Engineer: How does a small helical binder cover a surface where greasy side chains sit among charges and backbone groups that need polar partners? The target is an integrase catalytic domain-containing protein from Sphingopyxis.

Target sequence: MSRDFKTDTSFVVALDVYARRGQPPILIVVDRGTSDYSIYELGDDMTGEIIAAIEQEIEAAGECPVAIETDNAICFSDDALHAWLEAKGIEHRYRQPAAIVEALIRQHSMNWGAK

Starting 70-residue minibinder: SELERLKALLQMVNEGSDNPYFYIYLIRMLIANPAMDAEKFKSPKGRISRSFLVARAREFLEERIAELEQ

Analyst: It has to match each patch, since burying a polar group without a partner is costly. Every structure and outcome here is computed, not measured. Each variant is compared with the reference, the best design so far.

Engineer: What happens with p.Ala32Asp in the binder's helix 2 and p.Ile48His in a loop?

Analyst: Predicted affinity increases greatly, and this becomes the reference. Ala32 only grazes target Tyr18, whereas Asp32 packs against it and forms a hydrogen bond. His48 keeps isoleucine's packing and backbone pairing with target Tyr37. The new bond may explain the gain, but neither mutation is isolated.

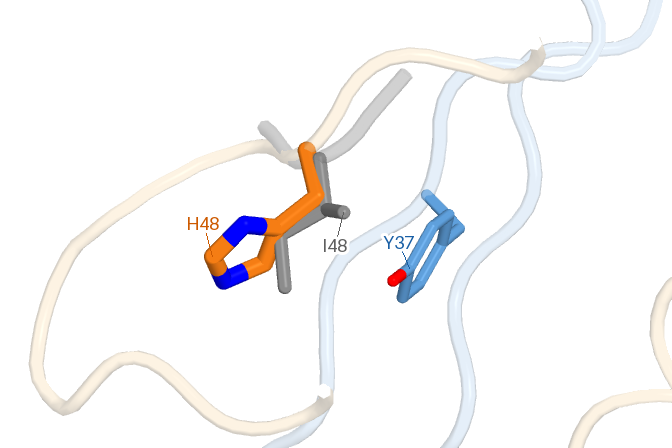
Binder p.Ile48His beside target Tyr37, with the old side chain gray, the new one orange and target residues blue. These views use one predicted model apiece and draw its polar contacts as dashes; the discussion ignores those that don't recur across predictions.

Engineer: And p.Asp18Phe in a loop, with p.Phe41Val in helix 3?

Analyst: They are expected to reduce affinity sharply. Phe18 just brushes target Tyr37, while Val41 gives up phenylalanine's faint contact with target Tyr37 and Ile39. The binder shifts, and its Tyr25 leaves target Ile105.

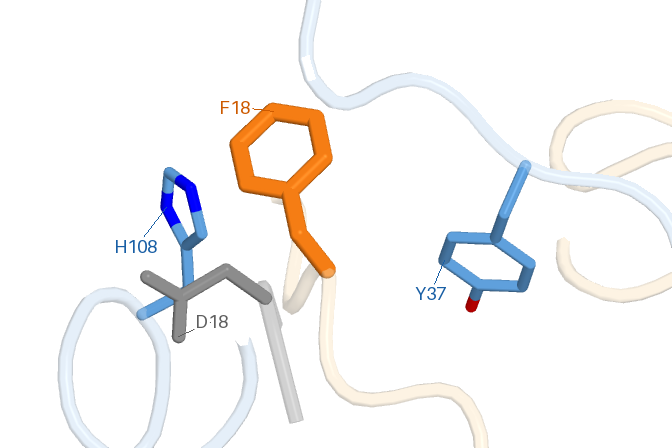
Binder p.Asp18Phe with target Tyr37 and His108, the old binder overlaid on the new pose.

Engineer: What about p.Arg50Thr in helix 4?

Analyst: Predicted affinity decreases. Threonine keeps arginine's packing on target Ser35 and backbone hydrogen bond to Asp36, and adds bonds to the target backbone from Thr34 to Asp36. The contacts don't explain the loss; arginine's charge may matter near the acidic target Asp36.

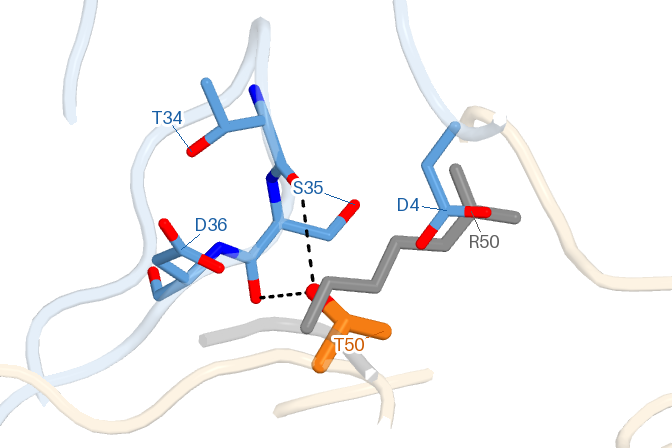
Binder p.Arg50Thr with target Thr34, Ser35 and Asp36.

Engineer: How does p.Asp18Ser fare?

Analyst: Predicted affinity is essentially unchanged, so the reference stays. Asp18 has no stable partner, and serine only skims target Arg32, suggesting a peripheral position.

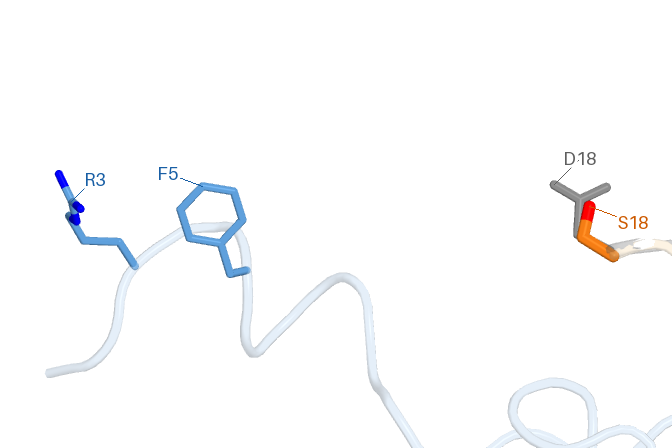
Binder p.Asp18Ser near target Arg3 and Phe5.

Engineer: And p.Gln11Thr in helix 1?

Analyst: No real change in affinity is expected. Both side chains rest against target Trp112, so glutamine's extra length seems dispensable.

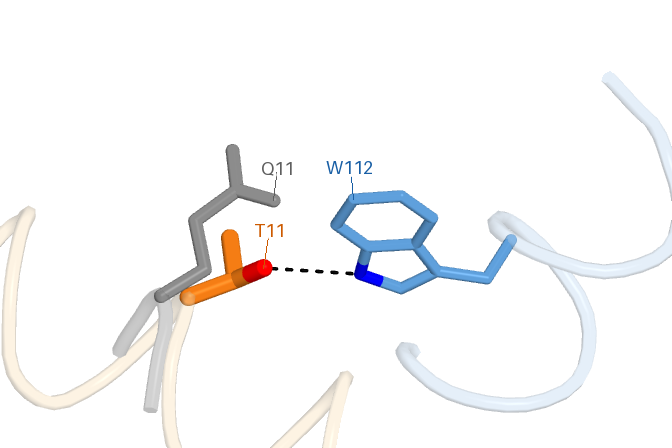
Binder p.Gln11Thr beside target Trp112.

Engineer: Suppose p.Gln11Arg comes with p.Tyr23Ile and p.Arg28Lys in helix 2?

Analyst: The trio is expected to enhance affinity and is carried forward. Position 11 moves from target Trp112 to His108. Ile23 covers target Val30 and Ser35, as tyrosine does. Lys28 keeps the salt bridge to target Asp16 and packing on Tyr18, and also reaches target Ile28. Binder Asp18 and Tyr21 gain hydrogen bonds to target Ser35 and Glu69, respectively. The credit can't be divided.

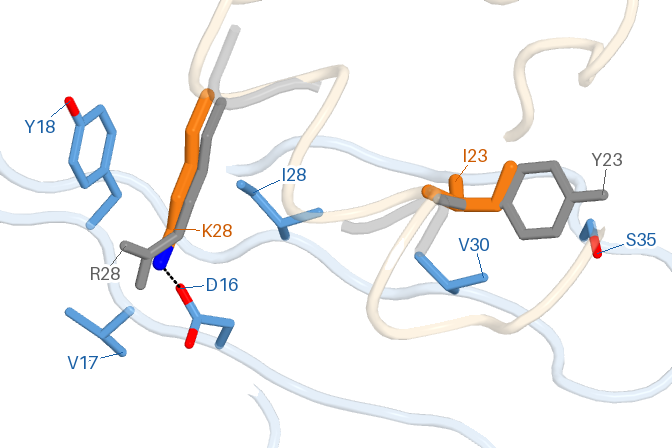
Binder p.Arg28Lys and p.Tyr23Ile with target Asp16, Tyr18, Ile28, Val30 and Ser35.

Engineer: What of p.Tyr21Asp and p.Ile23Tyr, both in helix 2?

Analyst: Predicted affinity holds about level, and neither is kept. Asp21 trades tyrosine's hydrogen bond to target Glu69 and packing on Ile100 for a salt bridge to target Arg95. Tyr23 keeps target Ser35 but loses Val30. Gains and losses may cancel.

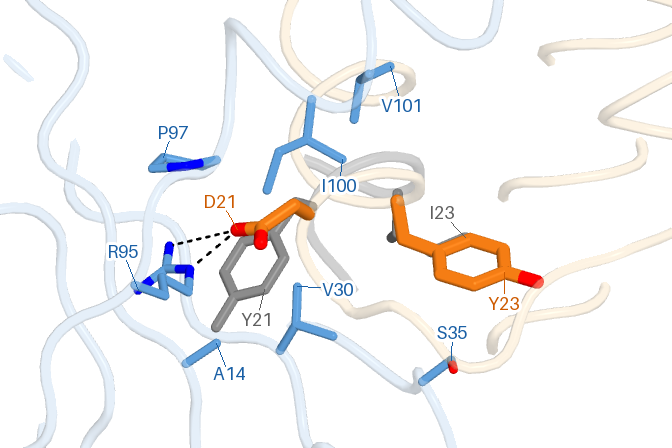
Binder p.Tyr21Asp and p.Ile23Tyr with target Val30, Ser35, Arg95, Pro97 and Ile100.

Engineer: What does p.Met12Gln do in helix 1?

Analyst: It is expected to reduce affinity. Methionine lies across target Leu104, Ile105 and His108; glutamine retains only His108, with a hydrogen bond. Binder Arg5 also loses its salt bridge to target Glu102. A polar amide probably suits this greasy helical face poorly.

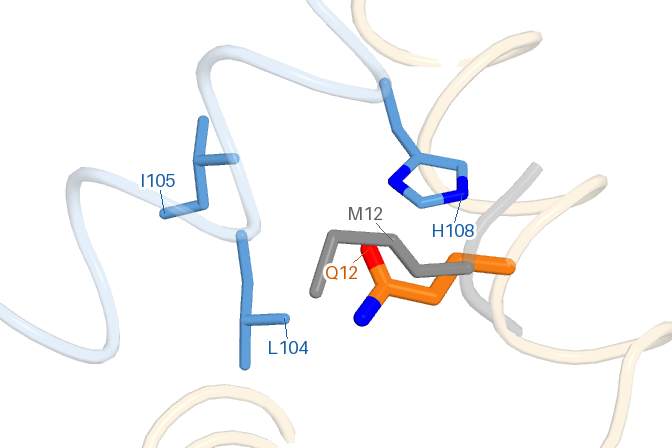
Binder p.Met12Gln with target Leu104, Ile105 and His108.

Engineer: How about p.Ile23Gln, p.Tyr25Phe and p.Lys28Tyr together in helix 2?

Analyst: Predicted affinity decreases steeply. The binder sits differently, with Gln23 against target Tyr37 and Ile100 instead of Val30 and Ser35. Phe25 loses tyrosine's contact with target Val101. Tyr28 hydrogen-bonds to target Tyr18 but lacks the charge to pair with Asp16, and that salt bridge may help set the orientation.

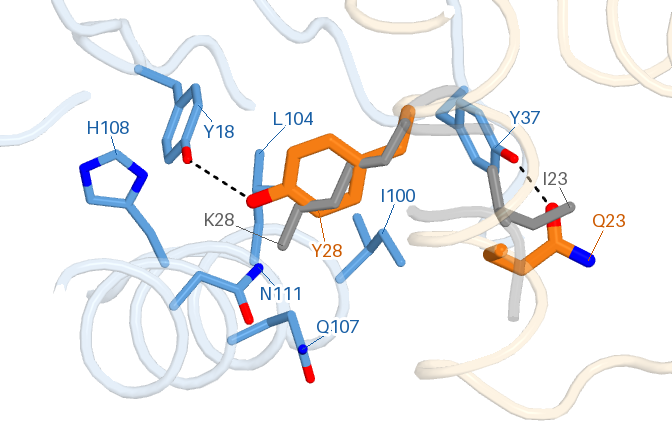
Binder p.Lys28Tyr and p.Ile23Gln with target Tyr18, Tyr37 and Ile100, the old binder overlaid on the new pose.

Engineer: And p.Ile23Glu with p.Ile31Ser in the same helix?

Analyst: A large decrease in affinity is predicted. In the reference, Ile23 covers target Val30 and Ser35, and Ile31 meets target Tyr18. The variant has no reliable placement, so its contacts are unknown. Making both positions polar plausibly removes needed hydrophobic surface.

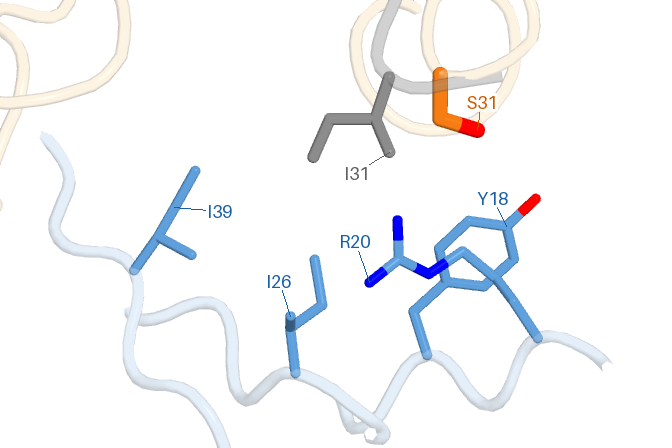
Binder p.Ile31Ser with target Tyr18, Arg20, Ile26 and Ile39, the variant overlaid on the earlier design's pose.

Engineer: What about p.Phe41Leu?

Analyst: Predicted affinity stays about the same, as the reference does. Phenylalanine scarcely meets target Tyr37; leucine makes a backbone hydrogen bond to it and packs against target Ile39, without evident benefit.

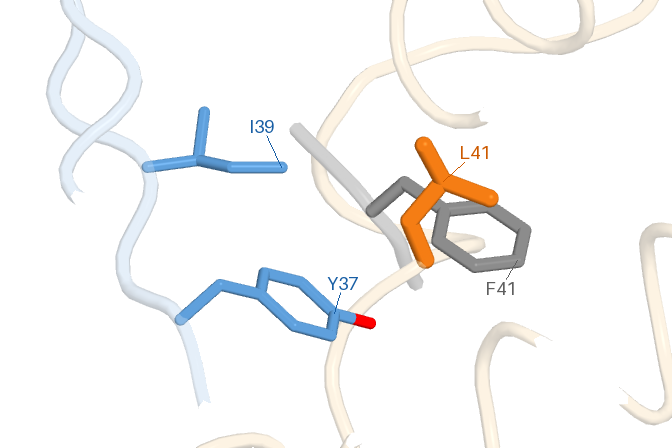
Binder p.Phe41Leu with target Tyr37 and Ile39.

Engineer: And loop mutation p.Arg47Phe with p.Arg50Trp?

Analyst: These are expected to reduce affinity greatly. Arg47 forms salt bridges with target Asp31 and Asp36, whereas phenylalanine merely grazes target Tyr37 and Ser38. Trp50 keeps arginine's contacts. Removing both positive charges beside an acidic patch is the likely cost.

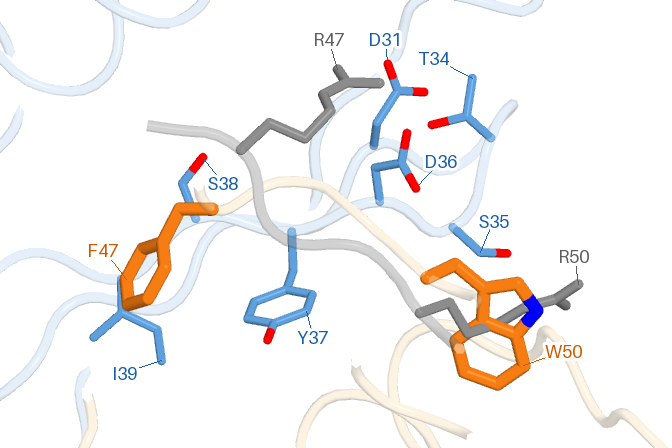
Binder p.Arg47Phe and p.Arg50Trp with target Asp31, Ser35, Asp36, Tyr37 and Ser38.

Engineer: What follows from p.Glu4Met and p.Met12Glu in helix 1, plus p.Phe22Trp in helix 2?

Analyst: Predicted affinity decreases. Met4 reaches target Trp112 and Trp22 settles against target Val101 and Ile105, where their predecessors make little contact. But Glu12 abandons target Leu104 and Ile105 and hardly meets His108. That echoes the glutamine variant, making position 12 the main suspect.

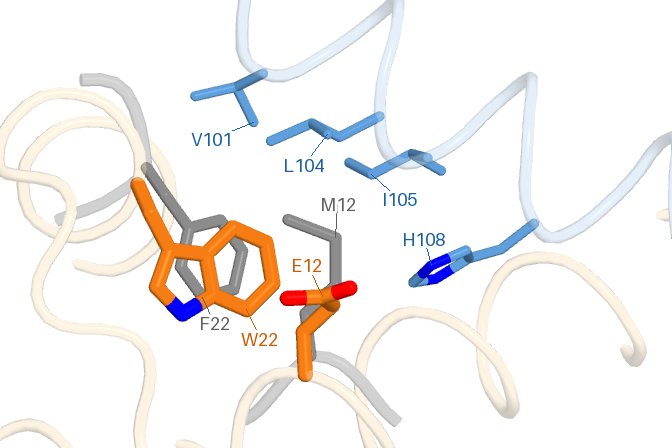
Binder p.Met12Glu and p.Phe22Trp with target Val101, Leu104, Ile105 and His108.

Engineer: How does p.Arg50Lys fare?

Analyst: Predicted affinity increases, giving a new reference. Lysine preserves the packing on target Ser35 and backbone bond to Asp36, while binder Arg47 gains a hydrogen bond to target Ser38. Unlike threonine or tryptophan, lysine keeps the charge, and its slimmer tip may let the nearby loop settle better.

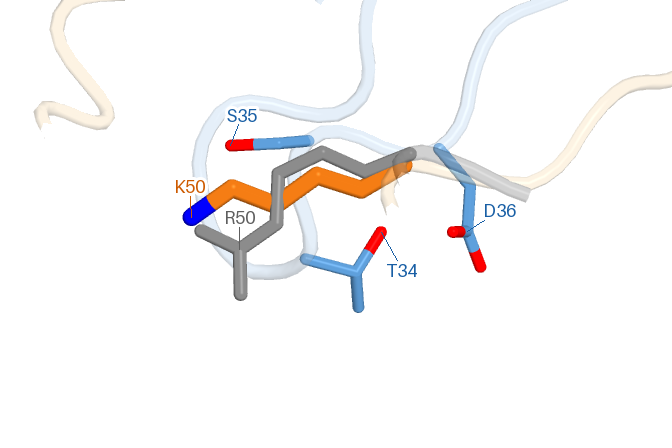
Binder p.Arg50Lys with target Thr34, Ser35 and Asp36.

Engineer: What about p.Arg11Lys, with p.Ser49Ala in the loop and p.Leu53Thr in helix 4?

Analyst: A large decrease in affinity is expected. Lys11 still meets target His108, and position 49 stays marginal. Thr53 keeps leucine's contact with target Tyr37 and adds a hydrogen bond. However, binder Ile23 leaves target Val30 and Ser35, and binder Pro44 leaves target Ile39. The cost may be indirect, with no single mutation clearly responsible.

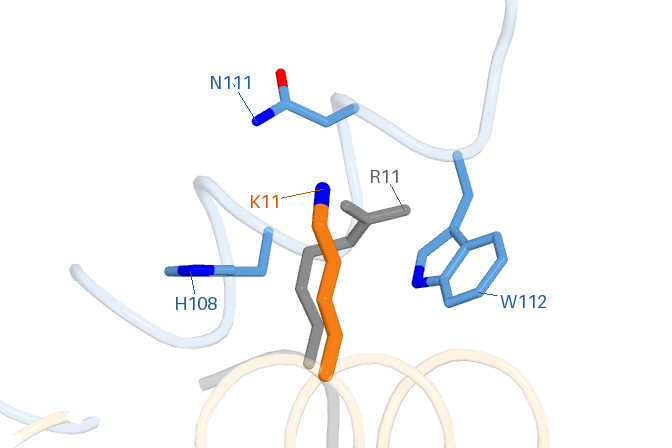
Binder p.Arg11Lys with target His108, Asn111 and Trp112.

Engineer: And p.Lys42Ala in helix 3?

Analyst: It is expected to leave affinity much as it is, and isn't retained. Neither side chain engages the target consistently, although binder Ile31 picks up target Tyr18.

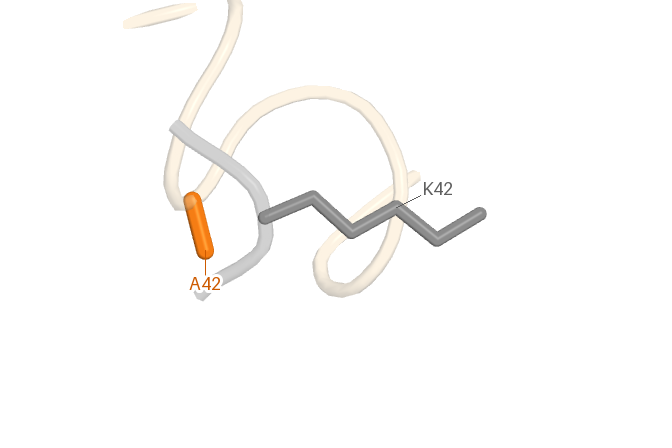
Binder p.Lys42Ala, the old binder overlaid on the new pose, with no target residue near enough to draw.

Engineer: What happens with p.Lys28Arg and p.Lys50Arg?

Analyst: Predicted affinity decreases. Arg28 keeps the salt bridge to target Asp16 and bonds to the backbone of Val17, but loses target Ile28. Position 50 keeps its contacts, while binder Gly46 and Arg47 lose hydrogen bonds to target Ile39 and Ser38, respectively. Undoing the lysine at 50 could account for this alone.

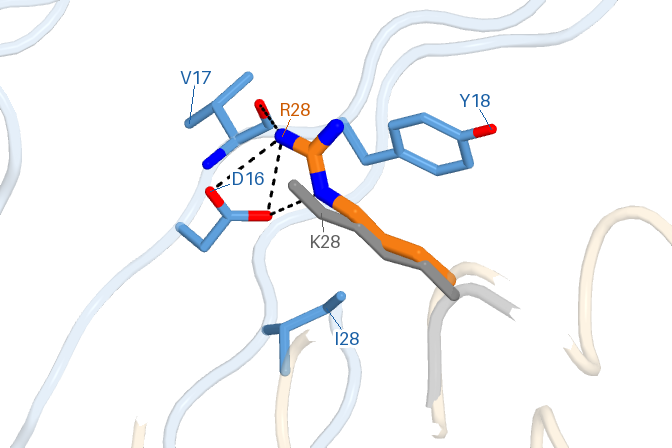
Binder p.Lys28Arg with target Asp16, Val17, Tyr18 and Ile28.

Engineer: How about loop mutation p.Ser17Glu with p.Tyr21Asp?

Analyst: Little change in affinity is predicted, so the reference stands. Glu17 reaches target Leu104, where serine has no lasting contact. Asp21 again swaps the bond to target Glu69 for a salt bridge to Arg95, this time keeping tyrosine's packing on target Pro97 and Ile100.

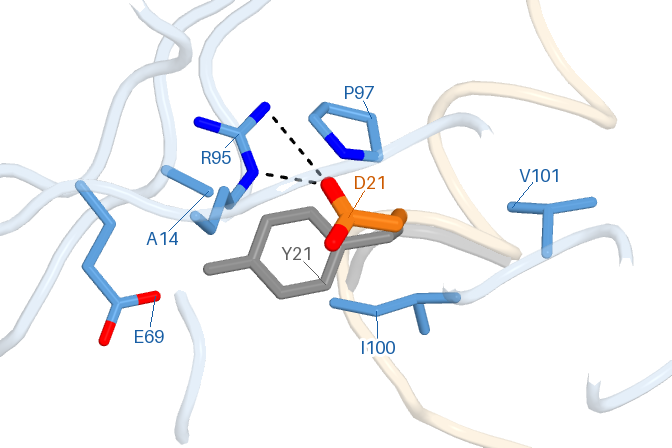
Binder p.Tyr21Asp with target Glu69, Arg95, Pro97 and Ile100.

Engineer: And p.Tyr21Asp with p.Phe41Leu?

Analyst: This pairing is expected to reduce affinity. Asp21 pairs with target Arg95 but loses Glu69 and Ile100, while Leu41 gains contact with target Tyr37. The binder loop at Pro44, Gly46 and Arg47 loses contacts with target Ser38 and Ile39. Both mutations appear in neutral variants, so their effects probably depend on context.

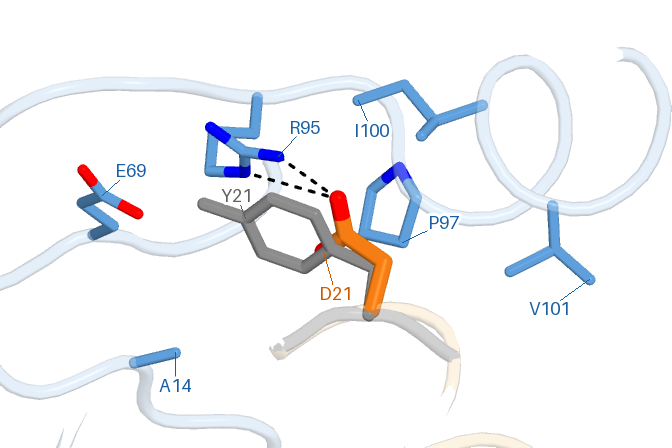
Binder p.Tyr21Asp with target Glu69, Arg95, Pro97 and Ile100.

Engineer: Which design comes out best overall?

Analyst: The one carrying p.Gln11Arg, p.Tyr23Ile, p.Arg28Lys, p.Ala32Asp, p.Ile48His and p.Arg50Lys. Its interface is confidently modelled, and its predicted affinity is far above that of the starting design.

Final sequence: SELERLKALLRMVNEGSDNPYFIIYLIKMLIDNPAMDAEKFKSPKGRHSKSFLVARAREFLEERIAELEQ

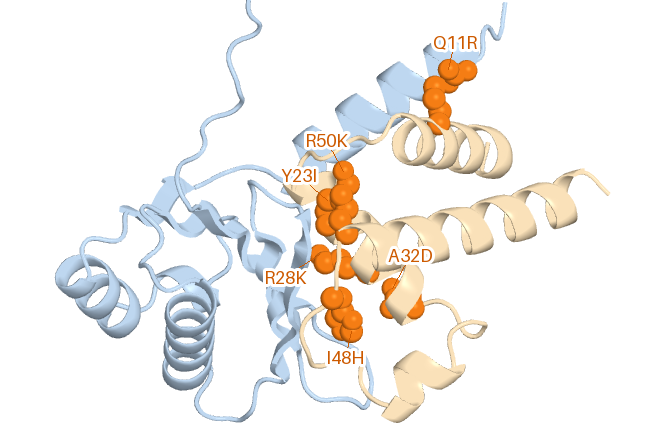
The whole final complex, with the target pale blue, the binder pale orange and side chains that differ from the start as orange spheres.

Engineer: So what does this target want from a binder?

Analyst: The predictions favor hydrophobic cover with well-placed charges. On the target's helical face, binder Met12 covers Leu104, Ile105 and His108, and binder Tyr25 covers Val101 and Ile105. Binder Ile23, Ile24 and Ile27 lie over the target's strands around Ile28, Val30 and Tyr37. Mostly as parts of combined changes, the predictions support a positive residue at binder position 28 for target Asp16, aspartate at 32 for target Tyr18, and arginine at 47 beside the target's acidic residues. Lysine at 50 has the clearest individual support, and binder Gly46 and His48 pair with the target backbone at Ile39 and Tyr37.

The predictions disfavor polar residues at binder position 12, making 23 and 31 polar together, removing the positive charges around 47 and 50, and changes that loosen that loop. An extra hydrogen bond alone is no assurance of higher predicted affinity.